Client: The target is the putative pre-16S rRNA nuclease of Helicobacter hepaticus: MNHCILACDVGLKRIGLATLKQEIILPLPPIIRINRNQAAKELDNVLKERNIHILVVGMPSGGEAEHSDTQKRISHFISLLSFEGEICFVNEDYTSFNALQSLSYMKRQNRARAQKDGRIDSLSACEILQRYIQSQKS

The starting nanobody is: QVQLQESGGGLVQPGGSLRLSCAASGTVDSFKRAGWYRQAPGKERELVASINSKGGTKYAESVEGRFTISRDNVKNTLYLQMNSLKPEDTAMYYCRDMLSQSWGQGTQVTVSS

The two are predicted to dock like this:
Amino acid sequence: MNHCILACDVGLKRIGLATLKQEIILPLPPIIRINRNQAAKELDNVLKERNIHILVVGMPSGGEAEHSDTQKRISHFISLLSFEGEICFVNEDYTSFNALQSLSYMKRQNRARAQKDGRIDSLSACEILQRYIQSQKS
Amino acid sequence: QVQLQESGGGLVQPGGSLRLSCAASGTVDSFKRAGWYRQAPGKERELVASINSKGGTKYAESVEGRFTISRDNVKNTLYLQMNSLKPEDTAMYYCRDMLSQSWGQGTQVTVSS
């Protein structure tokens, strides 16, 4: 079964996005959050337009008060979606650090393009998607 | 912690019907986003039916028109009505609460042929 998968990093100002195309993880332009209802509607549109069946959402680990508030914010945002497919959460600890490492290994032309069209803001979503894929190989 | 308990599986003849139930304990707001999955021997687990927080539903192509997902927010219970059962529907069926990422232990459905 081919499943169309989208990963997201639900940030305060931006929602990073990444998709799987022919077994390659690709960052997509992020959604800019003006307010949560606008951002949820835009994400629903992306999910529909790309025929996504599985949405993978980054979630910080629990145990810290800051992480608990972030978990609640993310869960609330996800509850606003009309998306009917499967939702999975993946640990997002250190995804910003790992995204910076991925950028350093990227070919020069691809890195410059990703910086110019804003897709660099979606590199944490790429790490989220990678973690999901690795968890499915067990 | 949300704990999920399936029931309603069993042995049924082709063409028959079963209704699966999944009761949630530990919270009153379970199943805002939920689904039923199945896994047949030698196959990957697949989503069979889902329901979102707004009541929207989606079904696997193989069960469209035969299966119906629903929930009862008062009883905190998720249901799967399975009609016109086929031998191909034989599998272990699992319920899932997507926001808590909780799974049931599964209930076996066997359609004899």
């Amino acid at each position: 079964m081919n499943h169309c998968i989208l990963a997201c990093d639900v940030g305060l100002k931006r929602i990073g996005l990444a998709t799987l195309k022919q077994e390659i993880i690709l960052p997509l332009p992020p959604i800019i959050r003006i307010n949560r209802n606008q951002a949820a509607k835009e994400l629903d549109n992306v999910l529909k337009e790309r025929n996504i069946h599985i949405l993978v959402v980054g979630m910080p680990s629990g145990g810290e008060a800051e992480h608990s508030d972030t978990q609640k914010r993310i869960s609330h945002f996800i509850s606003l979606l009309s998306f009917e497919g499967e939702i999975c959460f993946v640990n997002e600890d250190y995804t910003s650090f790992n995204a910076l490492q991925s950028l350093s290994y990227m070919k020069r032309q691809n890195r410059a393009r990703a910086q110019k069209d804003g897709r660099i803001d979606s590199l944490s979503a790429c790490e989220i998607l990678q973690r999901y894929i690795q968890s499915q190989k067990s | 912690q949300v704990q999920l308990q399936e029931s309603g599986g069993g042995l049924v003849q082709p063409g028959g019907s079963l209704r699966l139930s999944c009761a949630a304990s530990g919270t009153v707001d379970s199943f805002k986003r939920a689904g039923w999955y199945r896994q047949a021997p030698g196959k990957e687990r697949e989503l069979v039916a889902s329901i979102n927080s707004k009541g929207g539903t989606k079904y696997a192509e193989s069960v469209e028109g035969r299966f119906t997902i629903s929930r009862d927010n008062v009883k905190n219970t998720l249901y799967l009505q399975m009609n016109s059962l086929k031998p191909e529907d034989t599998a272990m069926y699992y319920c899932r609460d997507m926001l808590s990422q909780s799974w049931g232990q599964g209930t076996q459905v066997t359609v004899s042929s």

Consultant: Every structure and outcome here is a computational prediction of the interface, not a measurement.

Client: Numbering sequentially, binder K58 in CDR2 packs against the target's E84. How would binding shift with K58R?

Consultant: It would probably strengthen. R58 keeps that packing, adds a salt bridge to E84, touches target G85 and hydrogen-bonds to the target's I52 backbone, though binder Q101 slips off target C88. Arginine's broader charged tip likely reaches more partners than lysine's. This becomes the template.

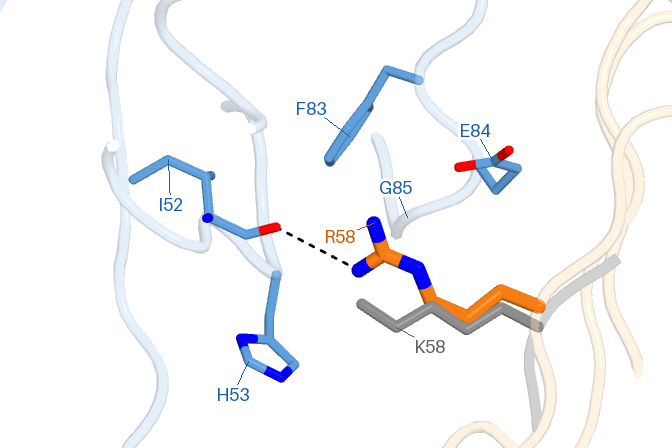
K58R near target I52, E84 and G85, with the old side chain gray, the new one orange and target residues blue. Each close-up shows one of several predicted models, with close polar atoms joined by dashes; the text counts only contacts that most of the models share.

Client: Binder R33 in CDR1 hydrogen-bonds to the backbone of target I78, L81 and F83 and packs against I87. Binder Q101 in CDR3 bonds to the target's I87 backbone and touches F89. Is R33L/Q101W predicted to bind more strongly?

Consultant: No, it appears to bind far more weakly, with no reliable docking arrangement. Leucine's side chain cannot hydrogen-bond and tryptophan is much bulkier than glutamine, but either substitution could be responsible. The template stays.

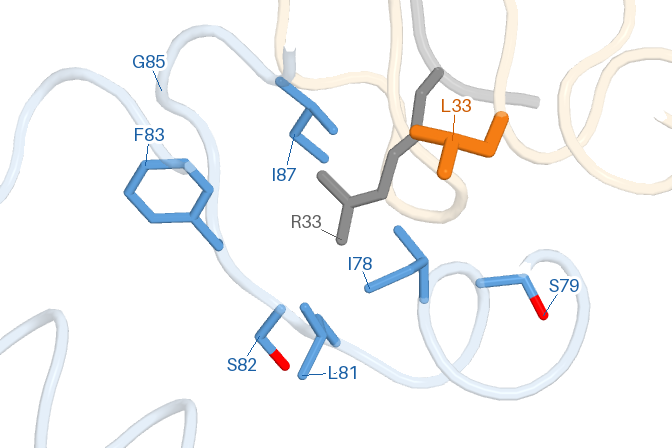
R33L beside target I78, L81, F83 and I87.

Client: M98, in the binder's CDR3, rests against target E86. Describe the change in predicted affinity from M98E.

Consultant: Predicted affinity falls steeply, and the model cannot place the binder with confidence. Glutamate replaces neutral packing with a charge beside an acidic target residue, which is probably costly. M98 stays.

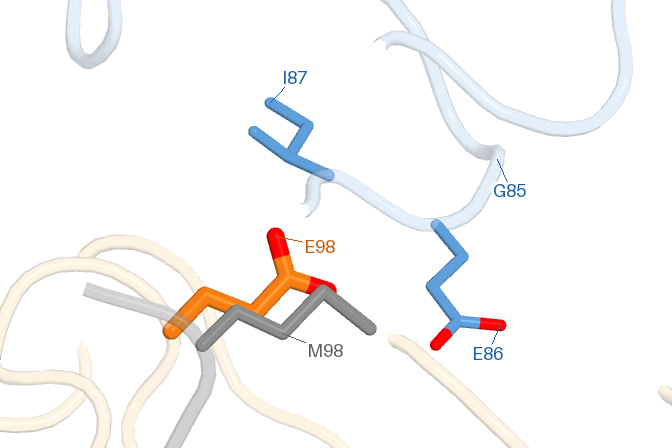
M98E beside target G85, E86 and I87.

Client: Binder R58 contacts target I52, E84 and G85. True or false: R58N would boost affinity.

Consultant: False; predicted affinity goes down. N58 retains only the packing against E84, and binder R33 loses its bond to target I78. Short, neutral asparagine seems to lack the reach and charge this spot rewards, so R58 remains.

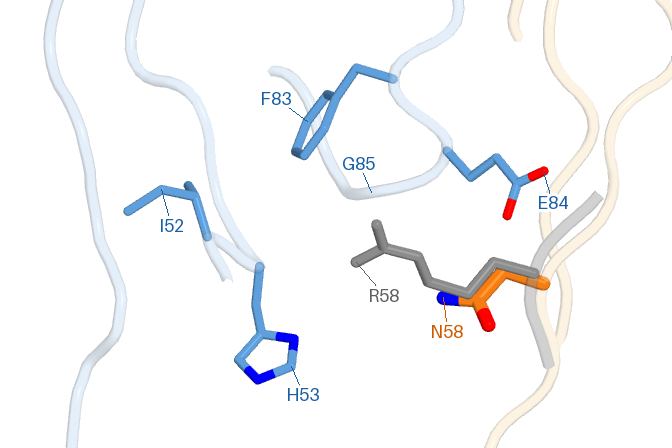
R58N near target I52, E84 and G85.

Client: Binder R33 bonds to the backbone where a target helix runs into a loop. Relative to the template, is R33H a tighter or a looser binder?

Consultant: Tighter, by prediction. H33 keeps the bonds to target I78, L81 and F83 and the packing on I87, and adds packing on L81. Binder N52, M98 and L99 gain contact with target S82, I87 and S79, respectively. The compact ring may let the surfaces settle closer. R33H joins the template.

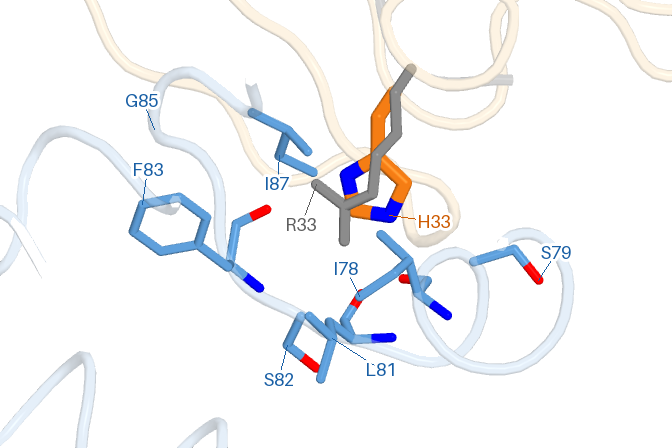
R33H among target I78, L81, F83 and I87.

Client: Binder F31 in CDR1 has no consistent target contact, and T57 in CDR2 only grazes target E84. How would binding shift with F31L/T57P?

Consultant: It would likely weaken. Neither new residue gains a contact, while binder H33 loses its bond to target I78 and its packing on L81. The effect is presumably indirect and could come from either substitution. Neither is kept.

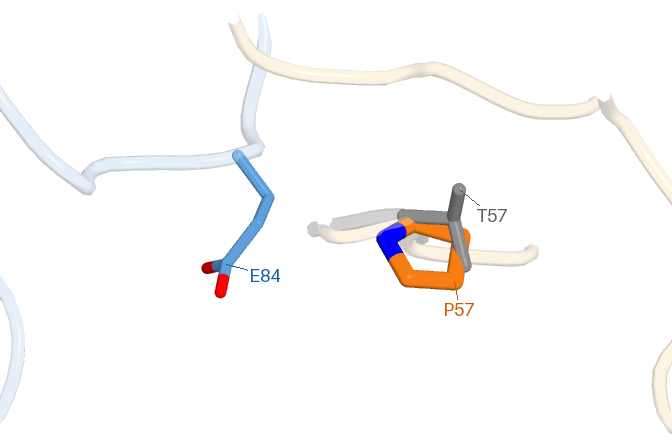
T57P, one of the paired substitutions, near target E84.

Client: Take T57P alone, at that same glancing contact with target E84. Is it predicted to bind more strongly?

Consultant: No, it appears to bind far more weakly. P57 still just brushes E84, so the contacts offer no explanation. Proline restricts the backbone and lacks an amide hydrogen, which might distort CDR2. The template is unchanged.

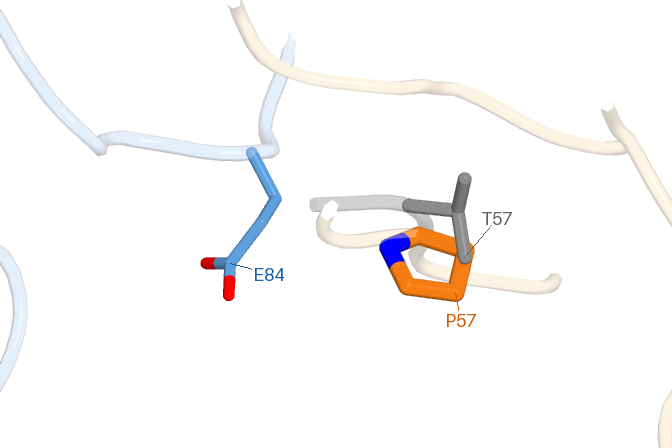
T57P alone, near target E84.

Client: Binder R58 salt-bridges target E84 and bonds to the I52 backbone, while binder M98 packs against target E86 and I87. Describe the change in predicted affinity from R58F/M98R.

Consultant: Predicted affinity drops sharply, and no trustworthy complex emerges. Phenylalanine cannot make arginine's polar contacts, and R98 puts a charge where methionine packed. This step cannot separate the two, and both are discarded.

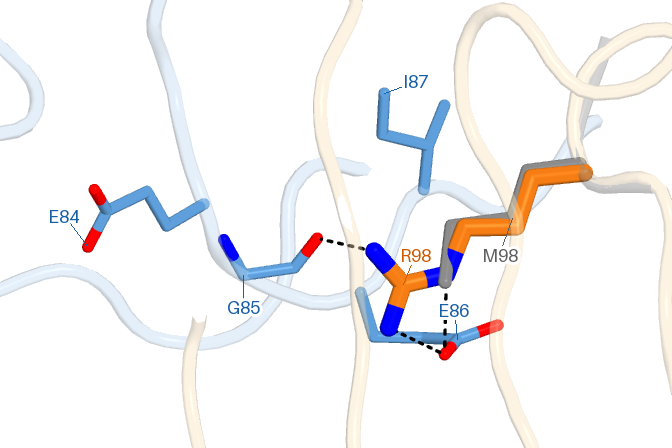
M98R, one of the paired substitutions, beside target E84, E86 and I87.

Client: Binder S50 in CDR2 hydrogen-bonds to the backbone of target E84. True or false: S50R would boost affinity.

Consultant: False; predicted affinity goes down heavily, leaving the binding position uncertain. Despite the acidic target residues nearby, arginine is probably too large for a spot where serine reaches the backbone. S50 stays.

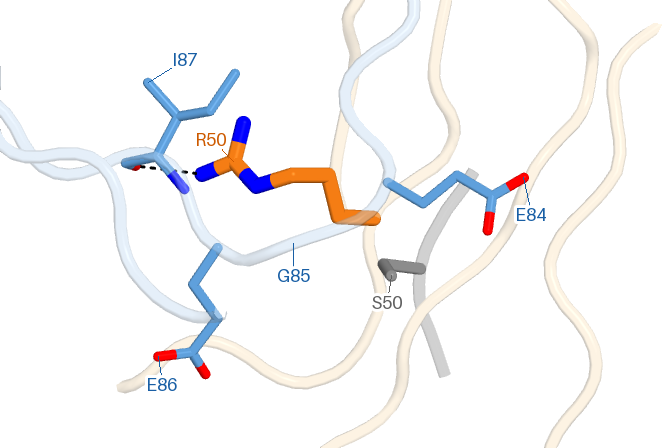
S50R beside target E84, G85 and E86.

Client: Binder N52 in CDR2 bonds to the target's S82 backbone and packs against S82 and E84. Is N52E tighter or looser than the template?

Consultant: Much looser, according to the model, which finds no convincing fit. Glutamate lacks asparagine's side-chain hydrogen-bond donor and brings negative charge near E84, and both likely hurt. N52 stays.

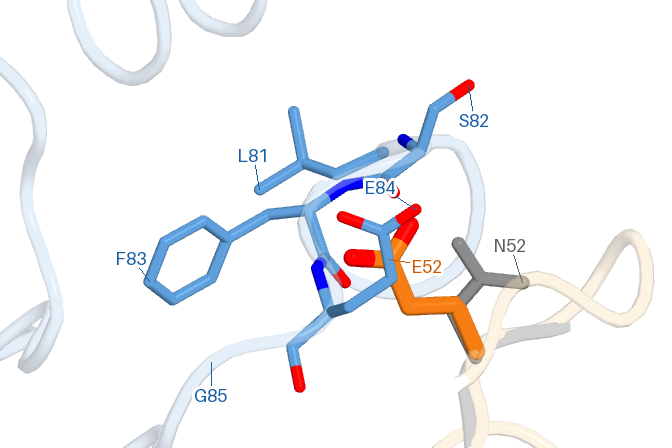
N52E laid onto the template's pose, near target S82, F83 and E84.

Client: Binder H33 makes three backbone bonds and packs against target L81 and I87. How would binding shift with H33F?

Consultant: It would probably not shift much. F33 forms none of those bonds but packs against target I78, S79, L81 and I87, while binder L99 loses touch with S79. Wider packing seems to offset the missing bonds, suggesting that a ring's fit matters here. The template keeps H33.

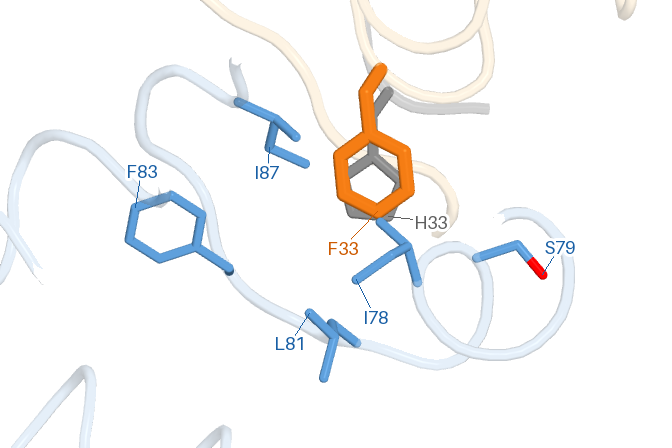
H33F among target I78, S79, L81 and I87.

Client: Binder K54 in CDR2 hydrogen-bonds to target S82. Is K54S predicted to bind more strongly?

Consultant: No, it appears comparable. S54 hardly reaches S82, and binder H33 loses its bond to target I78 and its packing on L81. Those contacts apparently contribute little overall. With no gain, K54 remains.

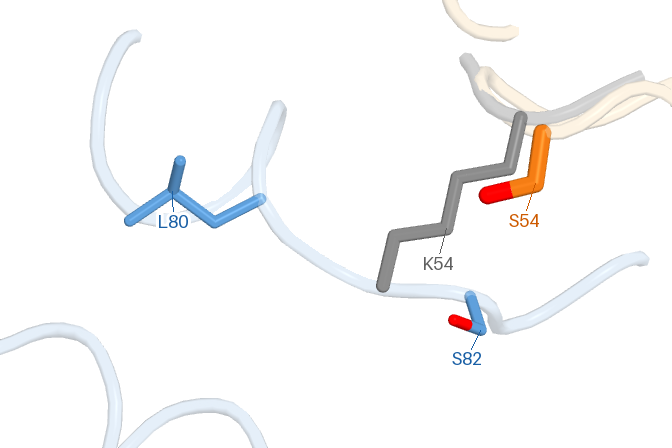
K54S near target L80 and S82.

Client: Binder K54 bonds to target S82, and binder R96 in CDR3 salt-bridges target E86 and bonds to the I87 backbone. Describe the change in predicted affinity from K54L/R96Y.

Consultant: Predicted affinity falls a long way, with no dependable placement on the target. Since position 54 tolerates serine, losing the R96 salt bridge is the likelier cause, though leucine could also be at fault. The template keeps both original residues.

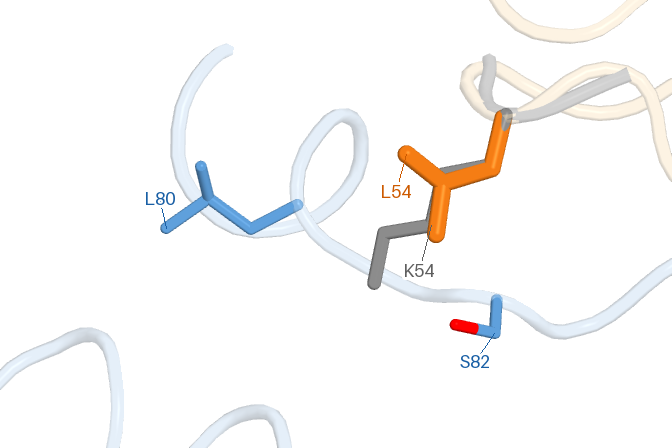
K54L laid onto the template's pose, near target L80 and S82.

Client: Binder F31 still lacks a stable target contact, and T57 only skims target E84. True or false: F31L/T57R would boost affinity.

Consultant: True, predicted affinity goes up. L31 makes no lasting contact, and R57 only skims E84. Binder N52 gains a bond to the target's F83 backbone, but binder H33 loses its bonds to I78 and F83 and its packing on L81. The contacts don't readily explain the gain. Extra positive charge near E84 or a subtle loop adjustment might help, but neither substitution can be credited alone. Both enter the template.

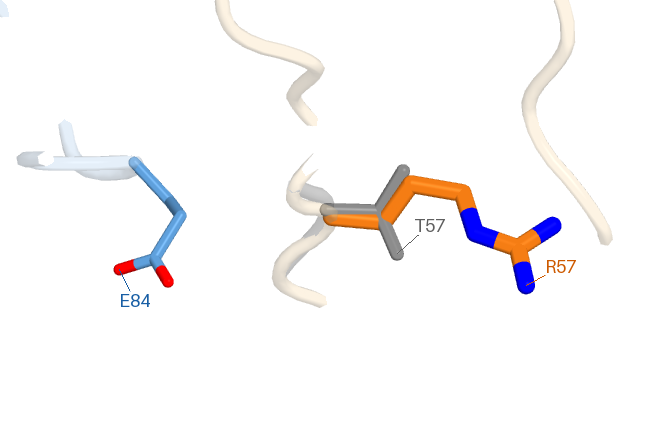
T57R, one of the paired substitutions, near target E84.

Client: Binder M98 packs against target E86 and I87. Is M98R alone tighter or looser than the template?

Consultant: Far looser in the prediction, with no credible bound arrangement. Arginine might seem a natural partner for E86, but both charges fare badly here, suggesting that the site needs methionine's flexible, nonpolar packing. M98 stays.

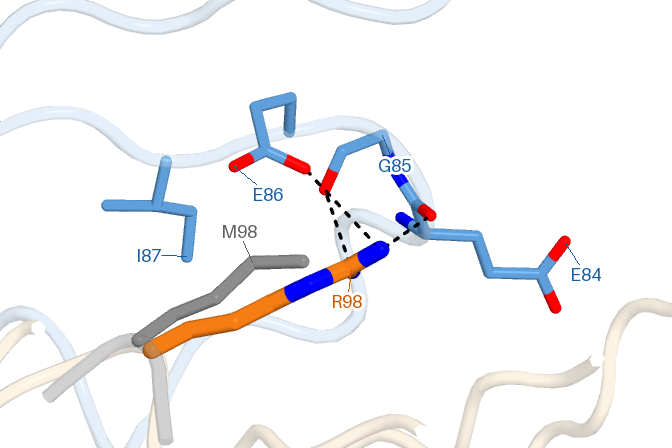
M98R alone, beside target G85, E86 and I87.

Client: Which design comes out best overall?

Consultant: The one carrying F31L/R33H/T57R/K58R. It is predicted to bind far better than the starting nanobody, although its modelled interface is only moderately confident.

Its sequence is: QVQLQESGGGLVQPGGSLRLSCAASGTVDSLKHAGWYRQAPGKERELVASINSKGGRRYAESVEGRFTISRDNVKNTLYLQMNSLKPEDTAMYYCRDMLSQSWGQGTQVTVSS

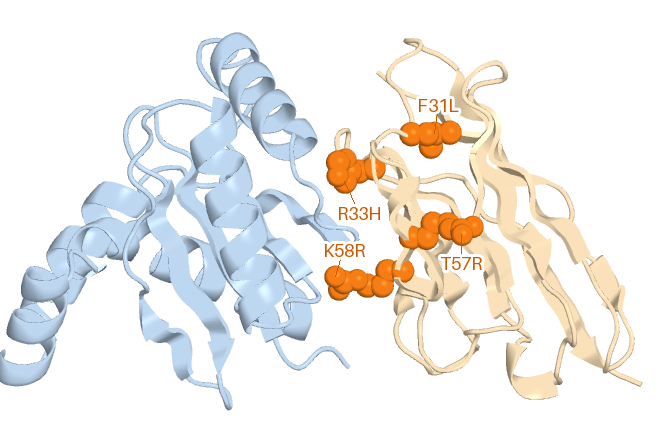
The whole final complex, with the target pale blue, the binder pale orange and side chains that differ from the start as orange spheres.

Client: What does this target want from a binder?

Consultant: The predictions favor a binder that follows the target's helix, loop and strand from I78 to F89, bonding to exposed backbone and pairing with its two glutamates. Binder R58 meets target E84, where arginine does better than lysine or asparagine. Binder R96 and Y37 meet target E86, and binder Q101 bonds along the strand, though none of these three is tested alone.

In the binder's CDR2, the models favor small polar residues, S50 and N52, against the target's loop backbone, while position 54 accepts lysine or serine. Binder position 33 suits a ring, histidine or phenylalanine, against target I87, and position 98 suits neutral methionine. L31 and R57 are favored as a pair.

The predictions argue against either charge at binder position 98, a bulky residue at 50, an acid at 52 and proline at 57. Positive charge appears useful on this acidic patch only where there is room for it and it displaces no important packing.